Mutating a minibinder against a Tylenchoidea NTR domain-containing protein

The surface our binder covers is a stretch of strand, the loop that follows it, and a nearby helical region carrying acidic side chains. It belongs to an NTR domain-containing protein from Tylenchoidea, and the binder, 73 residues long, meets it mainly with its second helix.

Here is the target: MSTTANKSFLIFSILILNLINHTEACTCRIAPPGINYCLADWVARVLVLKRQEGVKMPGSIDQQTKENVRYKVKYEQMFKISSEMTVTEQSLVVLPVNIYTSLHDSACGIQLELGHDYLLSGKYVNGTMQTSLCGQILLEDLKESRKHDILEWTEVPDKLRQQLNKQEFDSTCEKELN

And here is the starting binder: NPEILRRIEELEIAIGRIRRRIVRAIRHNRERRARGPDENSDELEAYYRRIIARNRRRLAVLIINLRIAREQA

Co-folded model of the target and the binder:
């Protein structure tokens, strides 16, 4: 027999589940810029030209759906490419103009504004440029870093621009990721 | 556009410098091997291989950026 206490418990359980769902967010390990540089397959300054929702990840297996966003970009500068993206000095890979992310915040999808210029990093998987909220290169000061999901190029400090231009983080990768 | 042309020249200079650095590292490692093995040979071989690989990755980035800058010119 259902009692008033049972209905109250059920209501609280539903409310707690709703609160858990509302507080669910992408959780990323916070790491210094050099570590995130080292973990990335590519790092670039990109201009966002176009956004399309409801796309399938290229080369996906049938279990994946149209749960992605595709950004068409113009690469303004590269700071890192993976070995899988290079062939030879004479036959450099053509940079894919589309970068993919999840449509969903809970899967760490990233939102980028059209016509904006970003310091963006990501993975190179089966010929596809992918990105997410996690692993982005942010500010060295943790308090300021927490204010940003991604840096627009104008927000990148001169010190970080110099470190990227001079590829100073490459030696960190050999030391810190062992 | 004079800013883009300056960027192209800076990239060309940097590419030349890093190519010469790669050639020197290859030559130094070859000369080290020619002196024969000693207690540090494995460590030095690994060191030179790391330096050469790192500089080749840096060179690839510069070449891509040169292509990008030339497209903007």
């Amino acid at each position: 027999m259902s009692t008033t206490a049972n209905k109250s418990f059920l209501i609280f359980s539903i409310l707690i589940l709703n609160l858990i769902n509302h507080t669910e967010a992408c959780t990323c390990r916070i790491a210094p810029p050099g570590i995130n540089y080292c973990l990335a397959d590519w790092v670039a300054r990109v201009l966002v030209l176009k956004r399309q929702e409801g796309v399938k990840m290229p080369g996906s297996i049938d279990q994946q759906t149209k749960e992605n966003v595709r950004y068409k970009v113009k690469y303004e500068q590269m700071f890192k490419i993976s070995s899988e993206m290079t062939v030879t000095e004479q036959s450099l890979v053509v940079l894919p103009v589309n970068i993919y992310t999840s449509l969903h915040d809970s899967a760490c999808g990233i939102q980028l504004e059209l016509g904006h210029d970003y310091l963006l990093s990501g993975k190179y998987v089966n010929g596809t440029m992918q990105t997410s909220l996690c692993g982005q290169i942010l500010l060295e000061d943790l308090k300021e870093s927490r204010k940003h999901d991604i840096l627009e190029w104008t927000e990148v400090p001169d010190k970080l621009r110099q470190q990227l231009n001079k590829q100073e983080f490459d030696s960190t990768c050999e030391k810190e990721l062992n | 556009n004079p800013e883009i042309l300056r960027r192209i020249e800076e990239l060309e200079i940097a590419i030349g410098r890093i190519r010469r650095r790669i050639v020197r590292a290859i030559r130094h490692n070859r000369e080290r091997r020619a002196r024969g093995p000693d207690e540090n040979s494995d460590e030095l071989e690994a060191y030179y291989r790391r330096i050469i690989a790192r500089n080749r990755r840096r060179l690839a980035v510069l070449i891509i950026n040169l292509r990008i800058a030339r497209e903007q010119a």

Every structure and every change in binding we discuss comes from a computer's assessment of predicted interfaces, and none is measured. Each mutant is built on the best design so far, which we call the working design.

1. We begin with R57->L in the second helix, where the arginine forms a salt bridge with the target's E174. From what the model says, this mutation likely enhances binding. The leucine rests against the target's I81 and S83, while a few contacts elsewhere, with the target's E89 and D170, drop away. Nonpolar packing here is probably worth more than the charge pair. We keep L57.

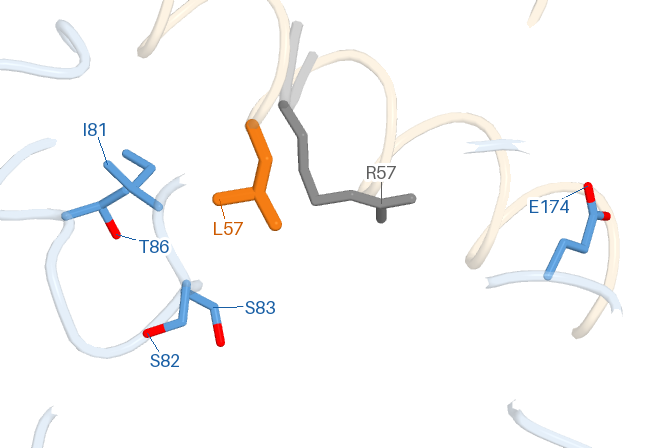
R57->L near the target's I81, S83 and E174, with the old side chain gray, the new one orange and target residues blue. Only one of the repeated predictions is pictured each time, with dashes for its possible hydrogen bonds; the text counts only contacts that most of the models share.

2. Next come L62->H and Q72->K, on the same helix. The old residues only graze the target's Q167 and E76, respectively. If both mutations are introduced, binding is predicted to improve. H62 packs against Q167 and hydrogen-bonds to it, K72 forms a salt bridge with E76, and the binder's R58 adds a backbone hydrogen bond to Q167. Giving these polar groups partners plausibly helps, though we cannot divide the credit. Both mutations stay.

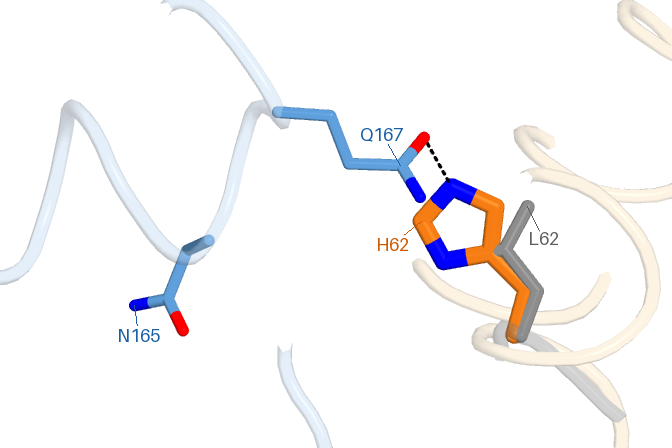
L62->H beside the target's N165 and Q167.

3. Now take I63->Q, at a second-helix position with no lasting target contact in the working design. By prediction, this mutant should bind about as well as the working design. The glutamine finds no partner either, which may be why its polarity matters little. We stay with I63.

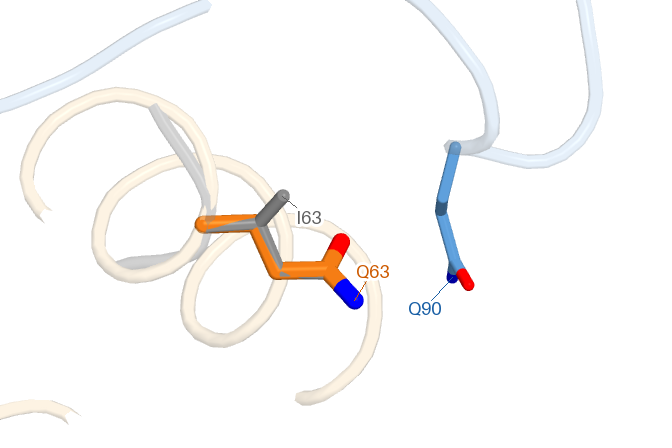
I63->Q with the target's Q90.

4. This mutant combines N65->L and K72->N. The binder's N65 lies against the target's M78 and hydrogen-bonds to its backbone, while K72 pairs with the target's E76. As long as both mutations are included, the binder is expected to fall far short of the working design. The model cannot place it reliably, so we have no new contacts to read. Leucine's side chain cannot hydrogen-bond and asparagine has no charge, and either loss could contribute. We keep neither.

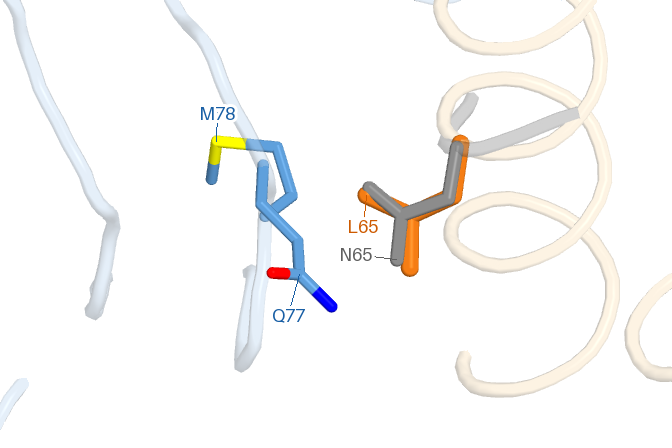
N65->L by the target's Q77 and M78, with the mutant overlaid on the earlier pose.

5. We move to the first helix for R7->W, where the arginine just brushes the target's Q77 and N165. The model suggests that this mutation strengthens binding. The tryptophan settles against Q77, and its broad ring probably covers that part of the strand better than a flexible arginine does. W7 joins the working design.

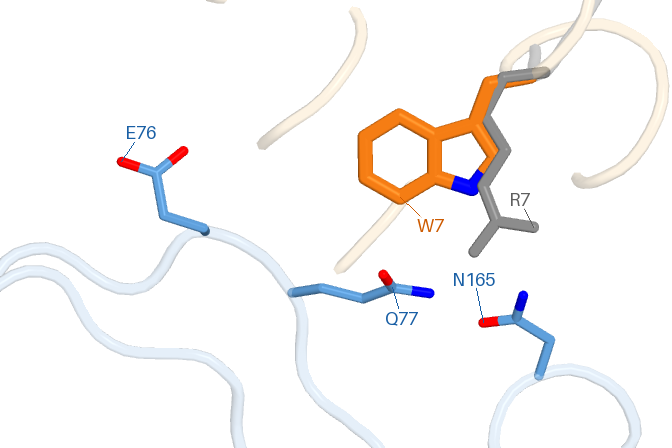
R7->W near the target's E76, Q77 and N165.

6. Consider N29->L with R54->L. N29, in the first helix, has no stable target contact, and R54, in the second, forms a salt bridge with the target's E174. If we introduce the pair, computed binding stays about the same. L29 finds no partner, L54 leans on the target's D170, and the binder's R67 loses a hydrogen bond to the backbone of the target's V93. Gains and losses may cancel, and the working design is unchanged.

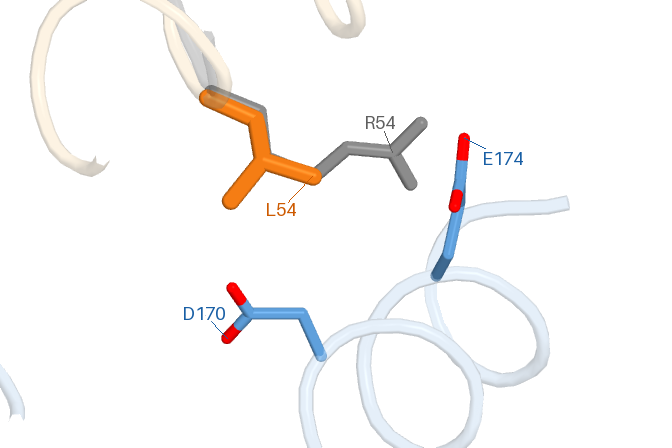
R54->L with the target's D170 and E174.

7. V23->A shortens a first-helix residue that does not engage the target. This mutant should match the working design in predicted binding. The alanine is also out of contact, so the interface presumably has nothing to lose. We retain V23.

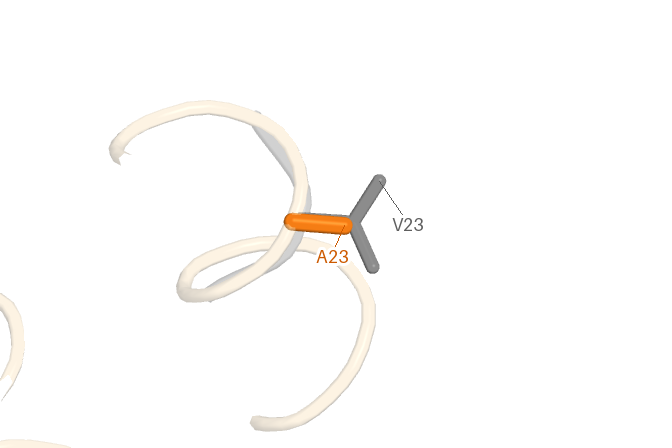
V23->A, with no target residue near enough to draw.

8. Now we pair W7->T with N65->F. Both old residues touch the target's Q77, and N65 also holds the target's M78 through packing and its hydrogen bond. With these mutations included, the binder is predicted to underperform the working design by a wide margin. It adopts a different pose, with F65 against the target's S13 and L17 and T7 out of contact. A bulky ring may not fit the asparagine's site, though losing the tryptophan could also matter. Both mutations are dropped.

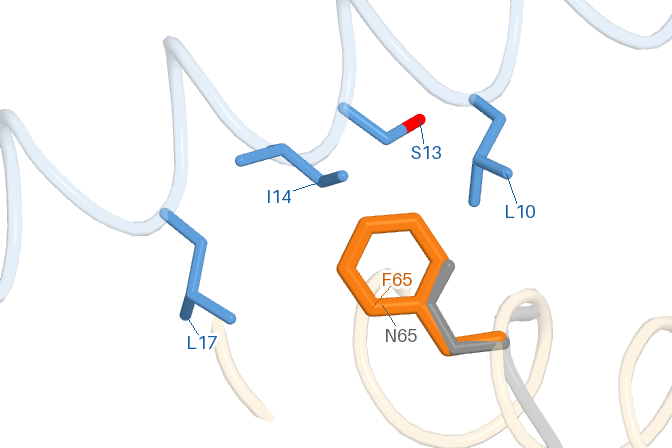
N65->F near the target's S13 and L17, with the earlier binder overlaid on the mutant's pose.

9. R56->K replaces a second-helix arginine that forms a salt bridge with the target's E89. From what the model says, this likely has little effect on binding. The lysine keeps the charge but makes no persistent contact, suggesting that the bridge contributes little. R56 remains.

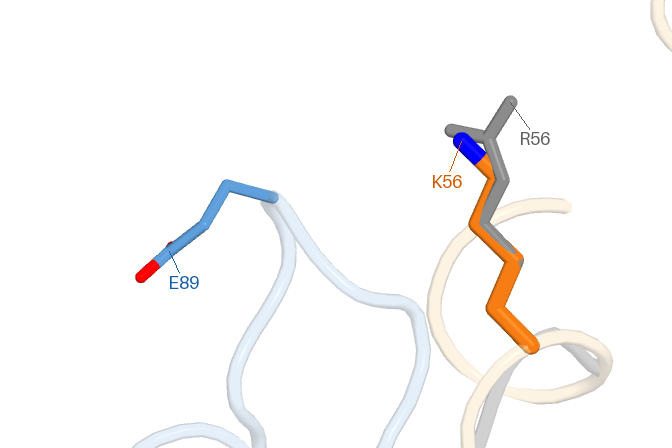
R56->K with the target's E89.

10. Next are L57->R and I64->V, both in the second helix. L57 sits against the target's I81, S82 and S83, and I64 against its M78, I81 and V93. If both go in, binding is expected to weaken. R57 returns to the target's E174 and V64 no longer reaches I81. The binder's A60 picks up I81, but its R58 loses a backbone hydrogen bond to the target's Q167. Thinner packing around I81 is a plausible cause, and we discard the pair.

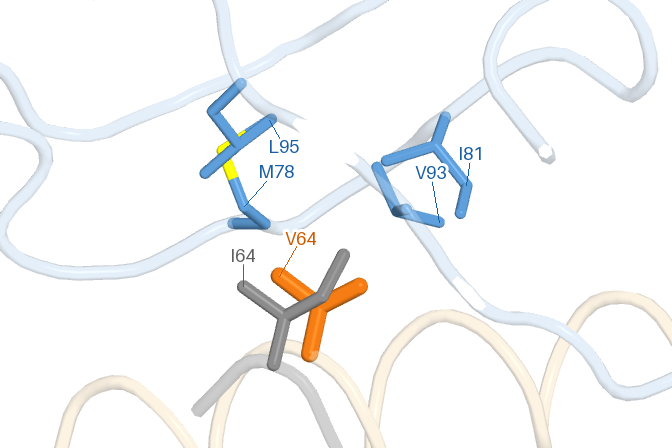
I64->V among the target's M78, I81, V93 and L95.

11. R58->F changes a second-helix arginine that lies against the target's Q167 and D170, with a backbone hydrogen bond to the first and a salt bridge to the second. The mutant should, in the model, bind about as tightly as the working design. The ring preserves the packing, and the binder's R54 takes over the bridge to D170. That may offset the losses, which include H62's hydrogen bond and L57's contact with the target's S82. We stay with R58.

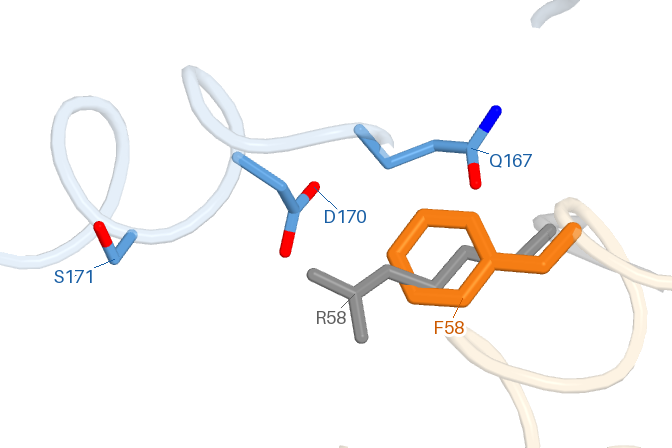
R58->F beside the target's Q167, D170 and S171.

12. Here we have W7->S and I68->R. W7 rests on the target's Q77, and I68, late in the second helix, on its Y75 and E76. As long as it carries both, the binder is predicted to trail far behind the working design. S7 loses contact. R68 gains a salt bridge to E76 and a hydrogen bond to the Y75 backbone, but sits close to the target's positive K74. The binder's I64 and R67 each lose a contact too. Repulsion and lost packing may outweigh the new bonds, and neither mutation is kept.

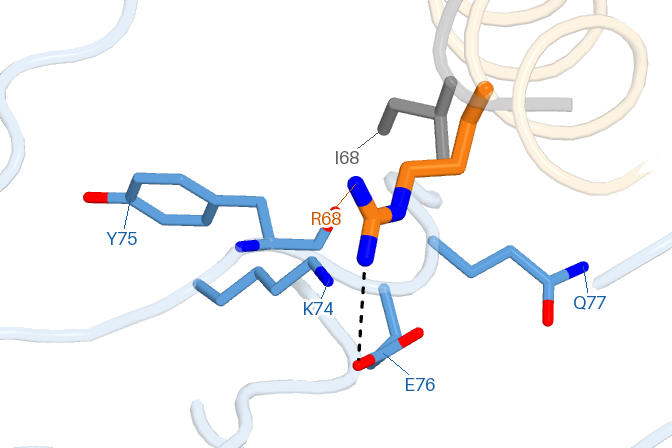
I68->R along the target's K74, Y75, E76 and Q77.

13. Take L57->R with H62->L. L57 covers the target's I81 through S83, and H62 hydrogen-bonds to its Q167. According to the model, the pair likely diminishes binding. R57 touches only S83, L62 has no stable partner, and the binder's I64 slips off the target's V93. Both mutants that restore R57 fare worse, which fits a preference for leucine, though each carries a second mutation. We keep L57 and H62.

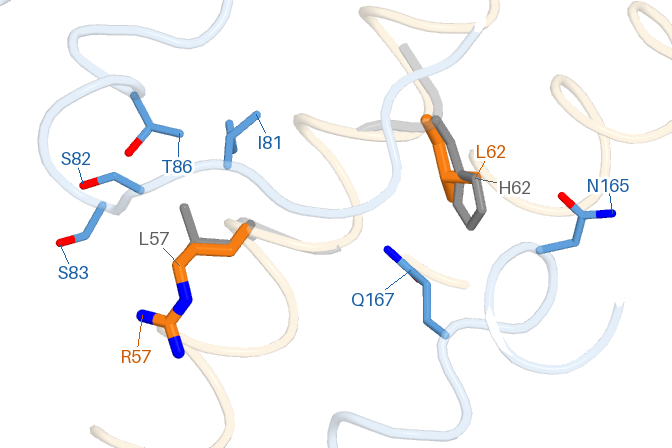
L57->R and H62->L near the target's I81, S82, S83 and Q167.

14. Now come H28->E and R54->L. H28, in the first helix, makes no lasting target contact, while R54 pairs with the target's E174. If these are introduced together, modelled binding improves. E28 stays out of contact, L54 meets the target's D170, and the binder's R67 again loses its hydrogen bond. We saw the same changes in mutant 6 without a gain, so the contacts do not explain this result. Both mutations go forward.

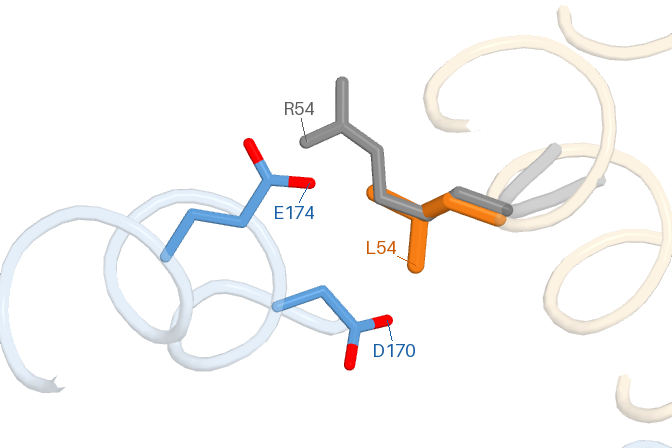
R54->L beside the target's D170 and E174.

15. We turn to N65->Y with K72->R. N65 touches the target's Q77 and M78 and hydrogen-bonds to the M78 backbone, while K72 bridges to the target's E76. This mutant is expected to bind far less tightly than the working design. No dependable pose emerges. Since arginine preserves the charge, suspicion falls on the loss of N65, although it is never mutated alone. We keep neither mutation.

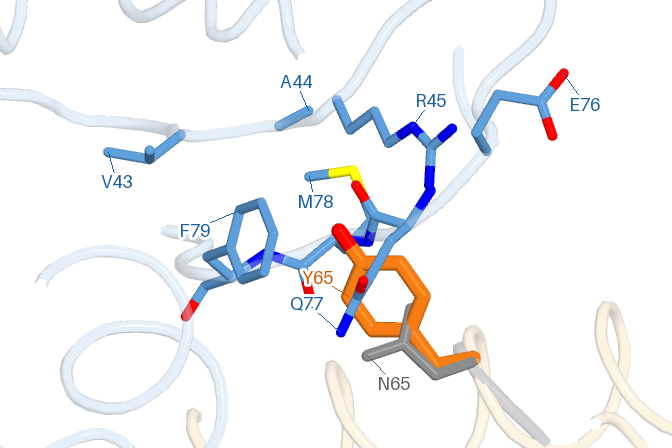
N65->Y near the target's Q77, M78 and F79, with the mutant overlaid on the earlier pose.

The best design is therefore mutant 14, carrying R7->W, H28->E, R54->L, R57->L, L62->H and Q72->K. It is predicted to bind far better than the starting binder, with a confidently modelled interface.

Its sequence is: NPEILRWIEELEIAIGRIRRRIVRAIRENRERRARGPDENSDELEAYYRRIIALNRLRLAVHIINLRIAREKA

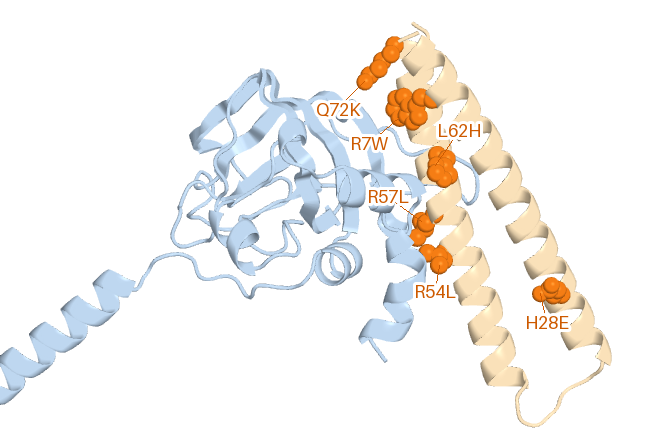
The whole final complex, with the target pale blue, the binder pale orange and side chains that differ from the start as orange spheres.

So what does this target want? The predictions favor a helix that lays nonpolar side chains, the binder's L57, V61, I64 and I68, along the target from Y75 to S83, with W7 reaching in from the other helix. Among them they favor a small polar residue, N65, bonded to the backbone of the target's M78. On either side, the binder's H62 offers a hydrogen bond to the target's Q167, and K72 a positive charge to its E76. Binder positions 54 and 58, by the target's D170, appear to accept either charged or nonpolar side chains.

The changes to avoid, all seen in paired mutations, are a leucine or aromatic ring at binder position 65, a small residue at 7, a shorter one at 64, and arginine at 57 or 68. On this surface, the predictions argue against giving up close packing just to gain a salt bridge.